# A minibinder against an exosome subunit

The target is an exosome subunit, with this sequence: MTFALQRQSMGILHVHAAATAHELQDIDLVTQALEWLTETEWNVDMTTSYHGPRVAMLSTQIKKNKQIESFVEKLKPHHDTILSELDARLDEDNVIHLRLNLESVIGQKVELISSTDSYPVIKIRIKLAVYPGQEVKSIAAEIFG

The binder starts from this sequence: SIDSVSDEELKRMIYRPLQGILDASGGKPPKIARKYARHAQRLAERAGLDDPEIEAMLRRAIQ

Here is the predicted structure of the unmutated complex.
């Protein structure tokens, strides 16, 4: 297919983002902050916990090249960290896993979380475009190098 | 409801977003951050939270 000869948004096929927000937070404001982060519309699914307060399950996909480029640019303060930790973050399906601080995004600050305790997180999955003959780590270095 | 959440959980729900807002703003916080700070203020009032650190953070975030 001829589009394989063209770069797909810096070697990225798509980005999936998911978060959980507590019912006592302003879900509309949290969603607006998330829309700033990804420049996409987010799906909101309210659920009821048997033993606690309700939570919102929030998710989106970033597929458009300009939106992917904007998202990678917002990660710029963390590019070196992502590369240095690539072995731990990259899985066998060519997906890079990141965790961002949900609460920092409300203030339009992108903060990478290296631990999962105590922080509400945005889970990020970056699916890399790896074609025959390409090395996935080289593609990641072009994106974040 | 607010009664089903401990004071410590409420403080985290208020404190952590305000900390993120203040860390990111540098000067003038974004409009959405100020709206969230006003929401956080209403939560603290409803819960009867009396925490000087949170009050100071709210003042900085709302201005």
């Amino acid at each position: 297919m001829t589009f394989a000869l063209q770069r797909q948004s810096m070697g990225i096929l798509h980005v999936h983002a998911a978060a959980t927000a507590h019912e006592l937070q302003d879900i509309d404001l949290v969603t607006q902050a998330l829309e700033w982060l990804t420049e996409t519309e987010w799906n909101v699914d309210m659920t009821t916990s048997y033993h606690g307060p309700r939570v919102a399950m929030l998710s989106t996909q970033i597929k458009k090249n300009k939106q992917i480029e904007s998202f990678v640019e917002k990660l710029k303060p963390h590019h070196d960290t992502i590369l240095s930790e690539l072995d731990a973050r990259l899985d066998e399906d060519n997906v890079i896993h990141l965790r961002l601080n949900l609460e920092s995004v409300i203030g339009q600050k992108v903060e990478l979380i290296s631990s999962t305790d105590s922080y509400p997180v945005i889970k990020i999955r970056i699916k890399l475009a790896v074609y025959p003959g390409q090395e996935v780590k080289s593609i990641a270095a072009e994106i974040f190098g | 409801s607010i009664d089903s959440v401990s004071d410590e959980e409420l403080k985290r729900m208020i404190y952590r977003p305000l900390q993120g807002i203040l860390d990111a703003s540098g000067g003038k916080p974004p409009k959405i951050a100020r709206k969230y700070a006003r929401h956080a203020q209403r939560l603290a009032e409803r819960a009867g939270l009396d925490d000087p650190e949170i009050e100071a953070m709210l003042r900085r975030a709302i201005q």

All structures and outcomes here are model predictions, so experiments might show something different.

## The two helices and the N-terminal loop

The first step makes the replacements V5E and I32S in the binder, and scores below the starting design, which remains the reference. V5, in the N-terminal loop, lies against target L24, while I32 on helix 2 meets target L29, Q32 and A33. The variant cannot be placed reliably, but polar side chains probably cover these largely nonpolar spots less well.

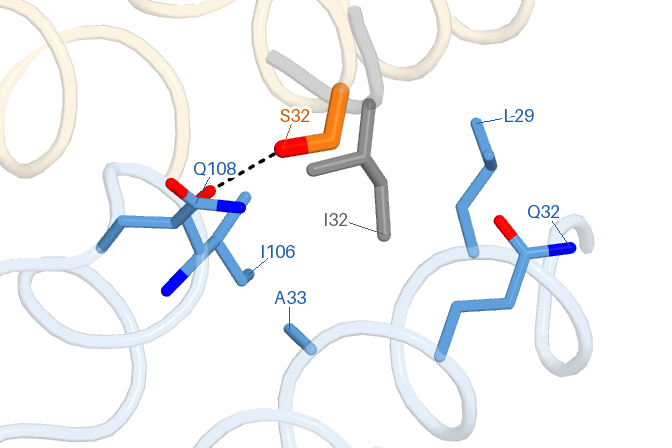
I32S near target L29, Q32 and A33, with the old side chain in gray, the new one in orange and target residues in blue. These views use one predicted model apiece and draw its polar contacts as dashes; the text counts only contacts that most of the models share.

G20H with Y36Q gives a predicted loss. G20 on helix 1 only grazes target E103, G107 and K109, and Y36 on helix 2 rests on target I106. The new binding geometry is uncertain: histidine may crowd the surface, or glutamine may be a poor substitute for the aromatic ring.

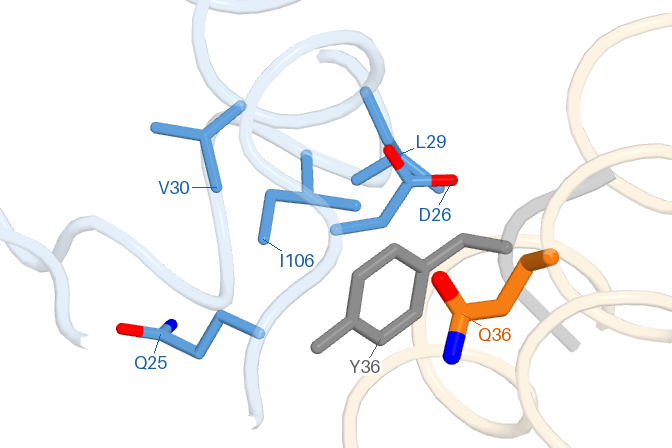
Y36Q among target Q25, L29 and I106.

The pair G20V and A40L comes out ahead in the prediction and becomes the reference. V20 reaches target E103 and S104, plausibly filling space that glycine leaves empty. Position 40 on helix 2 has no lasting target contact before or after, though leucine could support the fold. Binder Y36 now lies against target Q25 and hydrogen-bonds to its backbone, and binder V5 meets target P53. Either replacement could account for the gain.

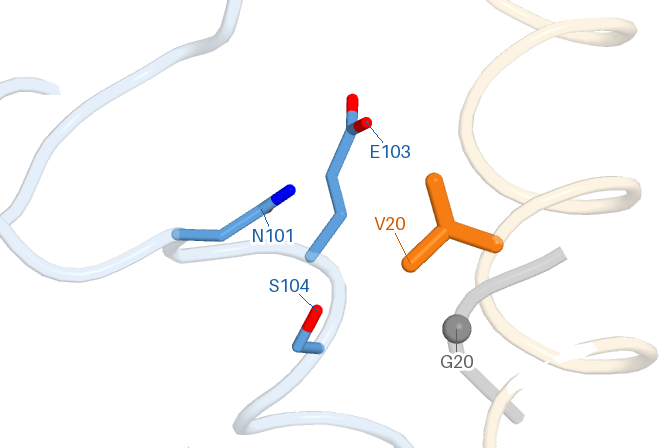
G20V beside target N101, E103 and S104.

Combining V5L with L43F is predicted to be harmful. L5 gives up the valine's contact with target P53, while F43 on helix 2 stays against target L24, as the leucine does. Binder M13 on helix 1 also loses target H22, suggesting that the added bulk disturbs the local fit.

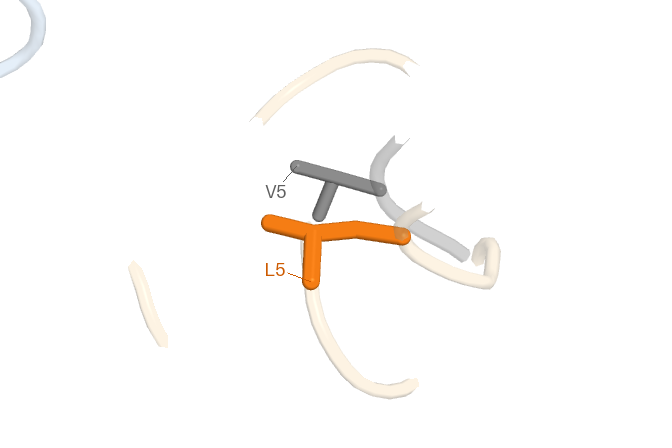
V5L, with the old binder laid onto the new pose and no target residue near enough to draw.

## Helix 1 and the residues around it

R16Y, A24Y and K35L together score below the reference. On helix 1, Y16 leans on target Y119 in place of the arginine's hydrogen bonds to target S118. Position 24 on the same helix keeps target K109, and position 35 on helix 2 keeps target L29. The lost hydrogen bonds are the clearest change, but need not be the cause.

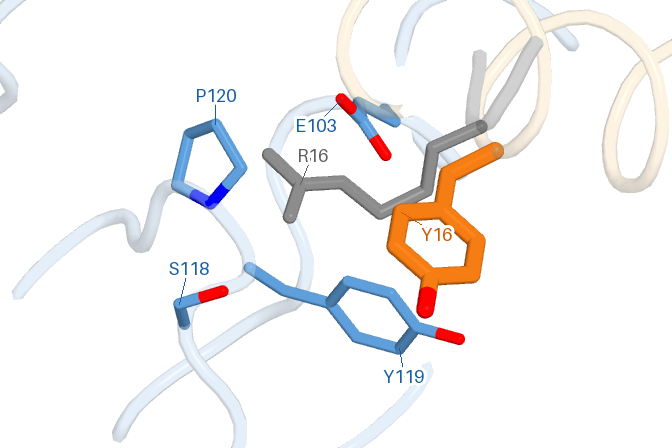
R16Y near target E103, S118 and Y119.

With R16A, A24R and Y36R, the design is predicted to bind much more weakly. No dependable complex emerges, so explanations are tentative. Alanine cannot supply the side-chain bonds to target S118, R24 would bring positive charge toward target K109, and R36 would put a charge where tyrosine covers target L29 and I106.

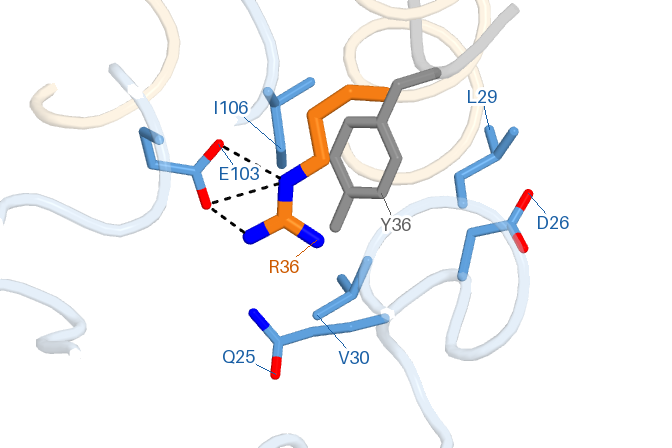
Y36R among target Q25, L29 and I106.

The next step, S1N with R16Y and L43D, brings a large predicted loss. In the reference, binder S1 bonds through its backbone to target E23, R16 bonds to target S118, and L43 covers target L24. The variant's placement is unresolved, but a carboxylate against that target leucine is a likely liability.

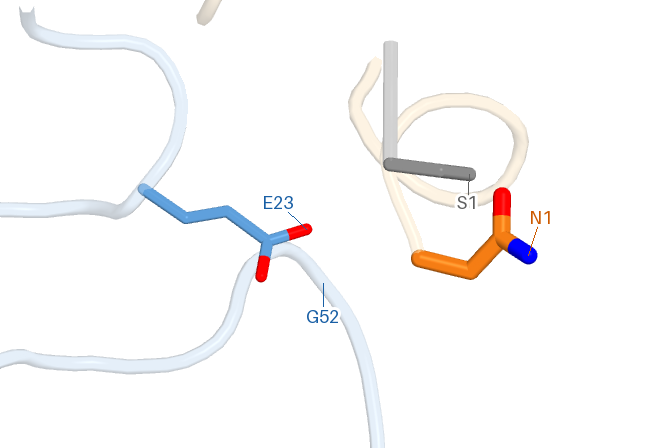
S1N beside target E23 and G52.

P17V, A24L and Y36V come out far behind in the prediction. The original residues meet target E103, K109 and the Q25, L29 and I106 patch, respectively, and their successors cannot be located with confidence. Valine at 36 lacks both the reach and the hydroxyl of tyrosine, which may contribute.

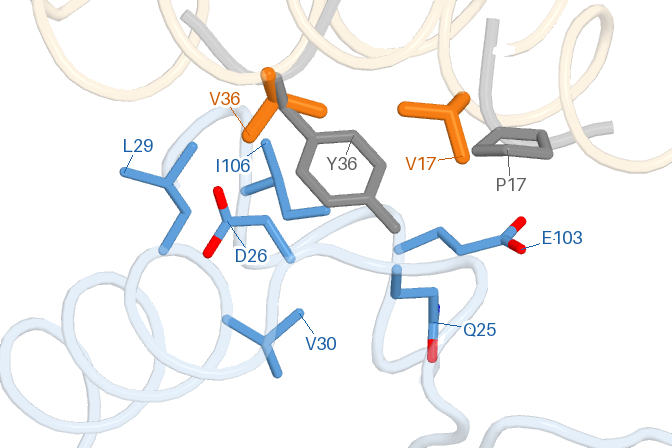
Y36V and P17V with target Q25, L29, E103 and I106.

Three replacements on helix 1, R16K, P17D and V20L, score far below the reference. K16 loses the bonds to target S118 and only brushes target Y119 and P120. D17 sets a negative charge near target E103, where proline offers a neutral surface, so repulsion is likely. L20 keeps target E103 but loses S104. Farther away, binder M13 leaves target H22, and binder Y36 loses its backbone partner at target Q25.

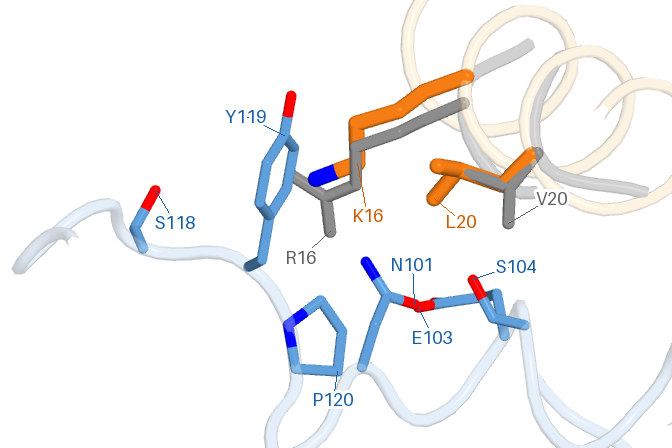
V20L and R16K near target E103, S104, S118 and Y119.

M13Y, P17N and Y36F are predicted to be very harmful as a set. The reference has M13 against target H22 and L24, and P17 against target E103; the variant has no trustworthy placement. Phenylalanine retains the ring at 36 but lacks the hydroxyl for bonding to target Q25, one possible cause among several.

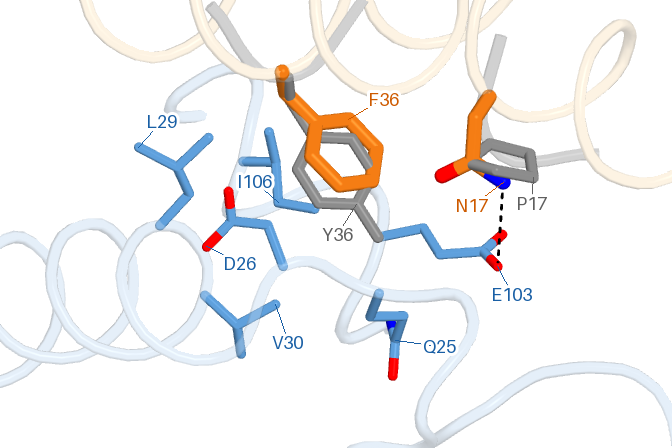
Y36F and P17N with target Q25, L29, E103 and I106.

I2W, M13T and R16Y yield a predicted gain, and all three enter the reference. In the N-terminal loop, W2 settles onto target L24, which isoleucine hardly reaches. T13 retains only a faint touch on target H22 and L24, and Y16 gives up the bonds to target S118 for a glancing contact with target E103. Binder I32 adds target Q108. The broad tryptophan ring may outweigh what helix 1 loses, although it is not tested alone.

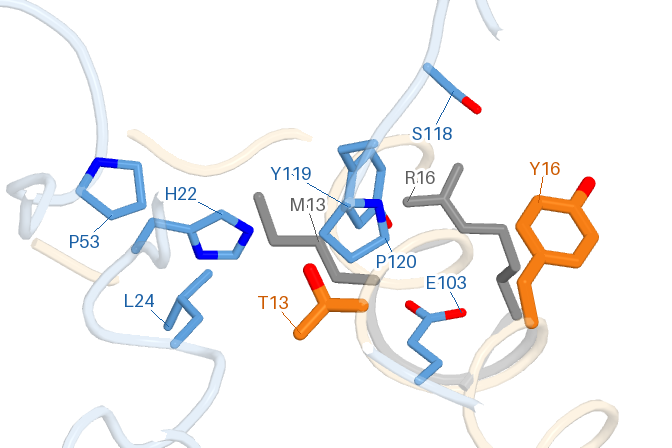
R16Y and M13T near target H22, L24, E103 and S118.

## Helix 2 and its neighbors on helix 1

V20H with Y36W falls far behind this reference in the prediction. Valine fits against target E103 and S104, and tyrosine combines a bond to the target Q25 backbone with cover for target L29 and I106. Both new side chains are larger and may not fit, though no reliable structure confirms this.

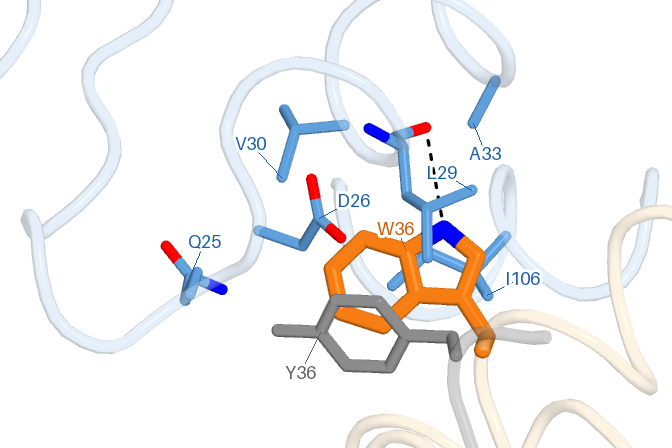
Y36W among target Q25, L29 and I106.

A large predicted loss follows V20Y, P30T and I32W. P30, in the loop between the helices, sits on target G107 and Q108, and I32 touches target L29, Q32 and Q108. The new contacts are undetermined. Large rings at 20 and 32 could hold the binder away, and removing proline could loosen the loop.

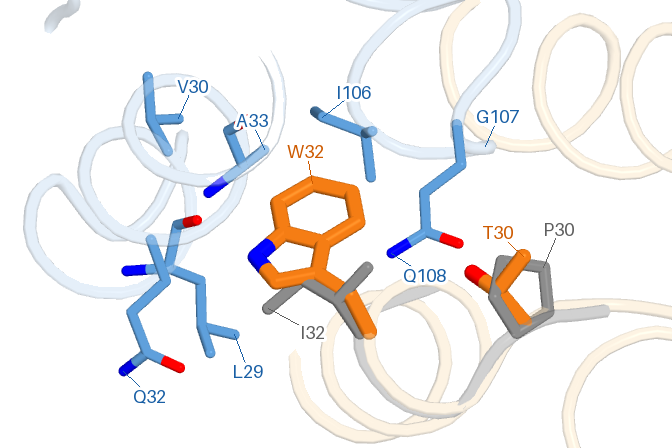
I32W and P30T near target L29, Q32, G107 and Q108, with the variant laid onto the earlier design's pose.

The design carrying P17E, A24S and I32Y scores far below the reference. Its position on the target is unclear. Glutamate at 17 would face the like charge of target E103, serine makes the contact with target K109 more polar, and tyrosine may be too bulky for the space by target L29 and Q32.

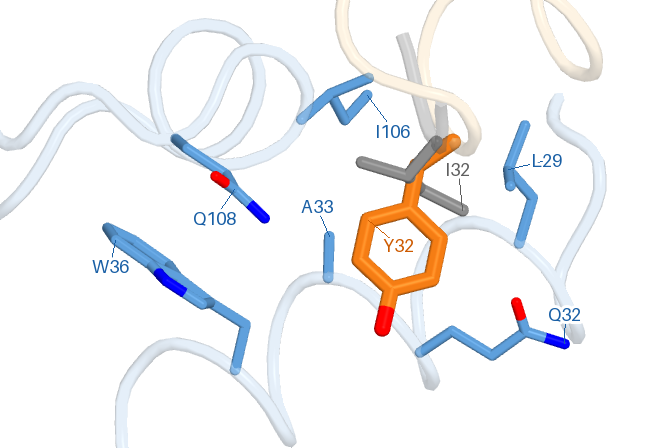
I32Y beside target L29, Q32, W36 and Q108.

R12K, I32F and L43K are predicted to weaken binding greatly. R12 on helix 1 only skims target Y119, so suspicion falls more on helix 2, where a ring replaces the compact I32 and a charge replaces the leucine covering target L24. Without a credible complex, this remains an inference.

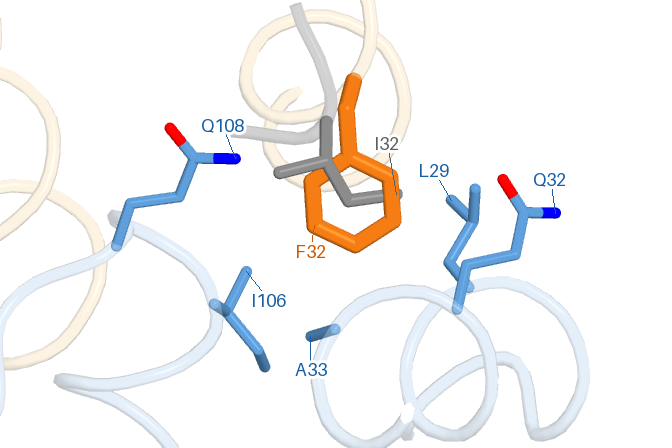
I32F near target L29, Q32 and Q108.

Y16V, I21F and L43V also come out far behind in the prediction. V16 trades a light touch on target E103 for contact with Y119, and F21 on helix 1 keeps the isoleucine's partner, target I106. The shorter V43 nearly loses target L24, which may matter. Yet binder I32 gains target A33, binder Y36 meets target D26, and binder H39 bonds to that residue's backbone. Added contacts alone do not ensure a better design.

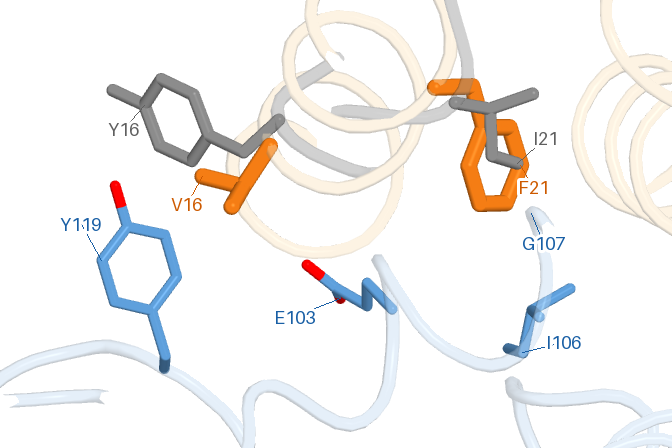
I21F and Y16V with target E103, I106, G107 and Y119.

The chemically modest set R12K, K35Q and L43I gives a large predicted loss. K12 drops the faint contact with target Y119, while Q35 and I43 keep target L29 and L24, respectively. Binder I32 shifts from target Q108 to target A33, and the binder's own A33 meets target I106. These small changes do not explain the size of the loss.

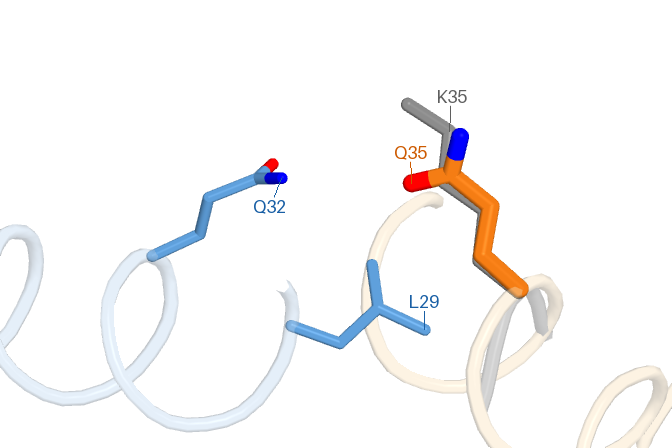
K35Q beside target L29 and Q32.

## Helix 1 opposite target E103

With Y16H, P17N and A24N, the design scores far below the reference. The old residues lie by target E103 and K109, and the new ones have no well-defined placement. Asparagine is polar and a poor helix former, so it may suit neither of the close contacts at 17 and 24.

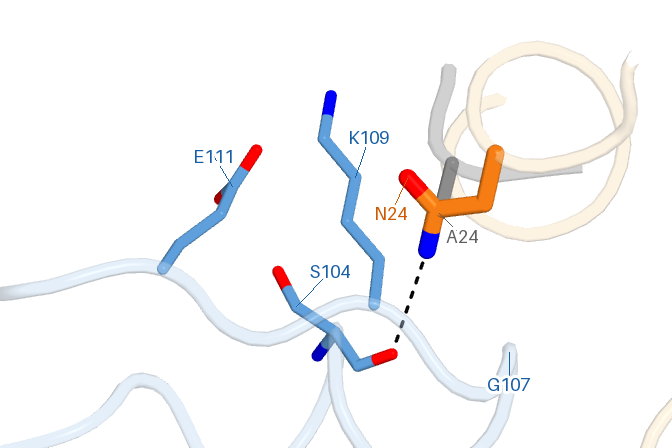
A24N near target S104, G107 and K109.

T13M, Y16R and P17A give a design that is predicted to bind more tightly, and all are kept. The restored M13 lies firmly on target L24, which threonine only grazes. The restored R16 turns a marginal contact with target E103 into a salt bridge and rests along target Y119 and P120. A17 keeps target E103, and binder A33 gains target I106. Alanine may allow a more regular helix than proline and so position the arginine better, but its contribution is not isolated.

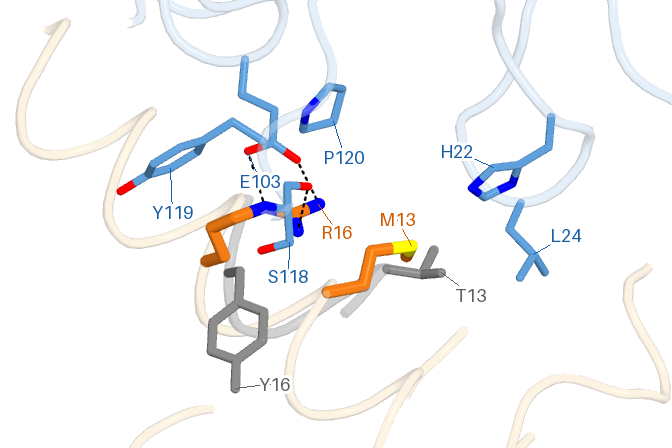
Y16R and T13M with target L24, E103, Y119 and P120.

## The whole interface

This last reference is the best design overall: SWDSVSDEELKRMIYRALQVILDASGGKPPKIARKYARHLQRLAERAGLDDPEIEAMLRRAIQ

It differs from the start by I2W, P17A, G20V and A40L, scores far above it, and has a confidently predicted interface.

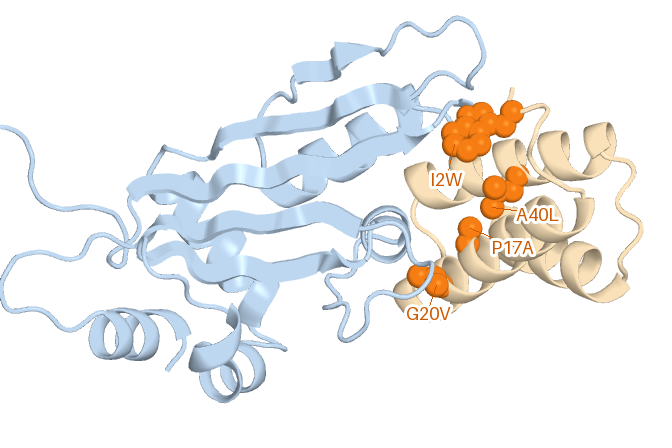
The final complex, with the target in pale blue, the binder in pale orange and side chains that differ from the start as orange spheres.

The predictions favor nonpolar cover for target L24, supplied by binder W2, M13 and L43. Around target L29 and I106, they favor the aliphatic I21 and I32 of the binder, together with its Y36, which offers both a ring and a hydrogen bond to the target Q25 backbone. Binder H39 adds a bond to the target L24 backbone, with binder P30 and K35 lining the same face. Opposite target E103, the preferred combination is arginine at 16, a small neutral residue at 17 and valine at 20, with alanine at 24 beside target K109.

The predictions disfavor acidic residues at binder position 17, side chains larger than valine at 20 or alanine at 24, and aromatic or polar ones at 32. Every design that replaces Y36 or L43 falls behind, even with a close chemical relative. Because the replacements always come in groups, these preferences are inferred from combinations rather than established one position at a time.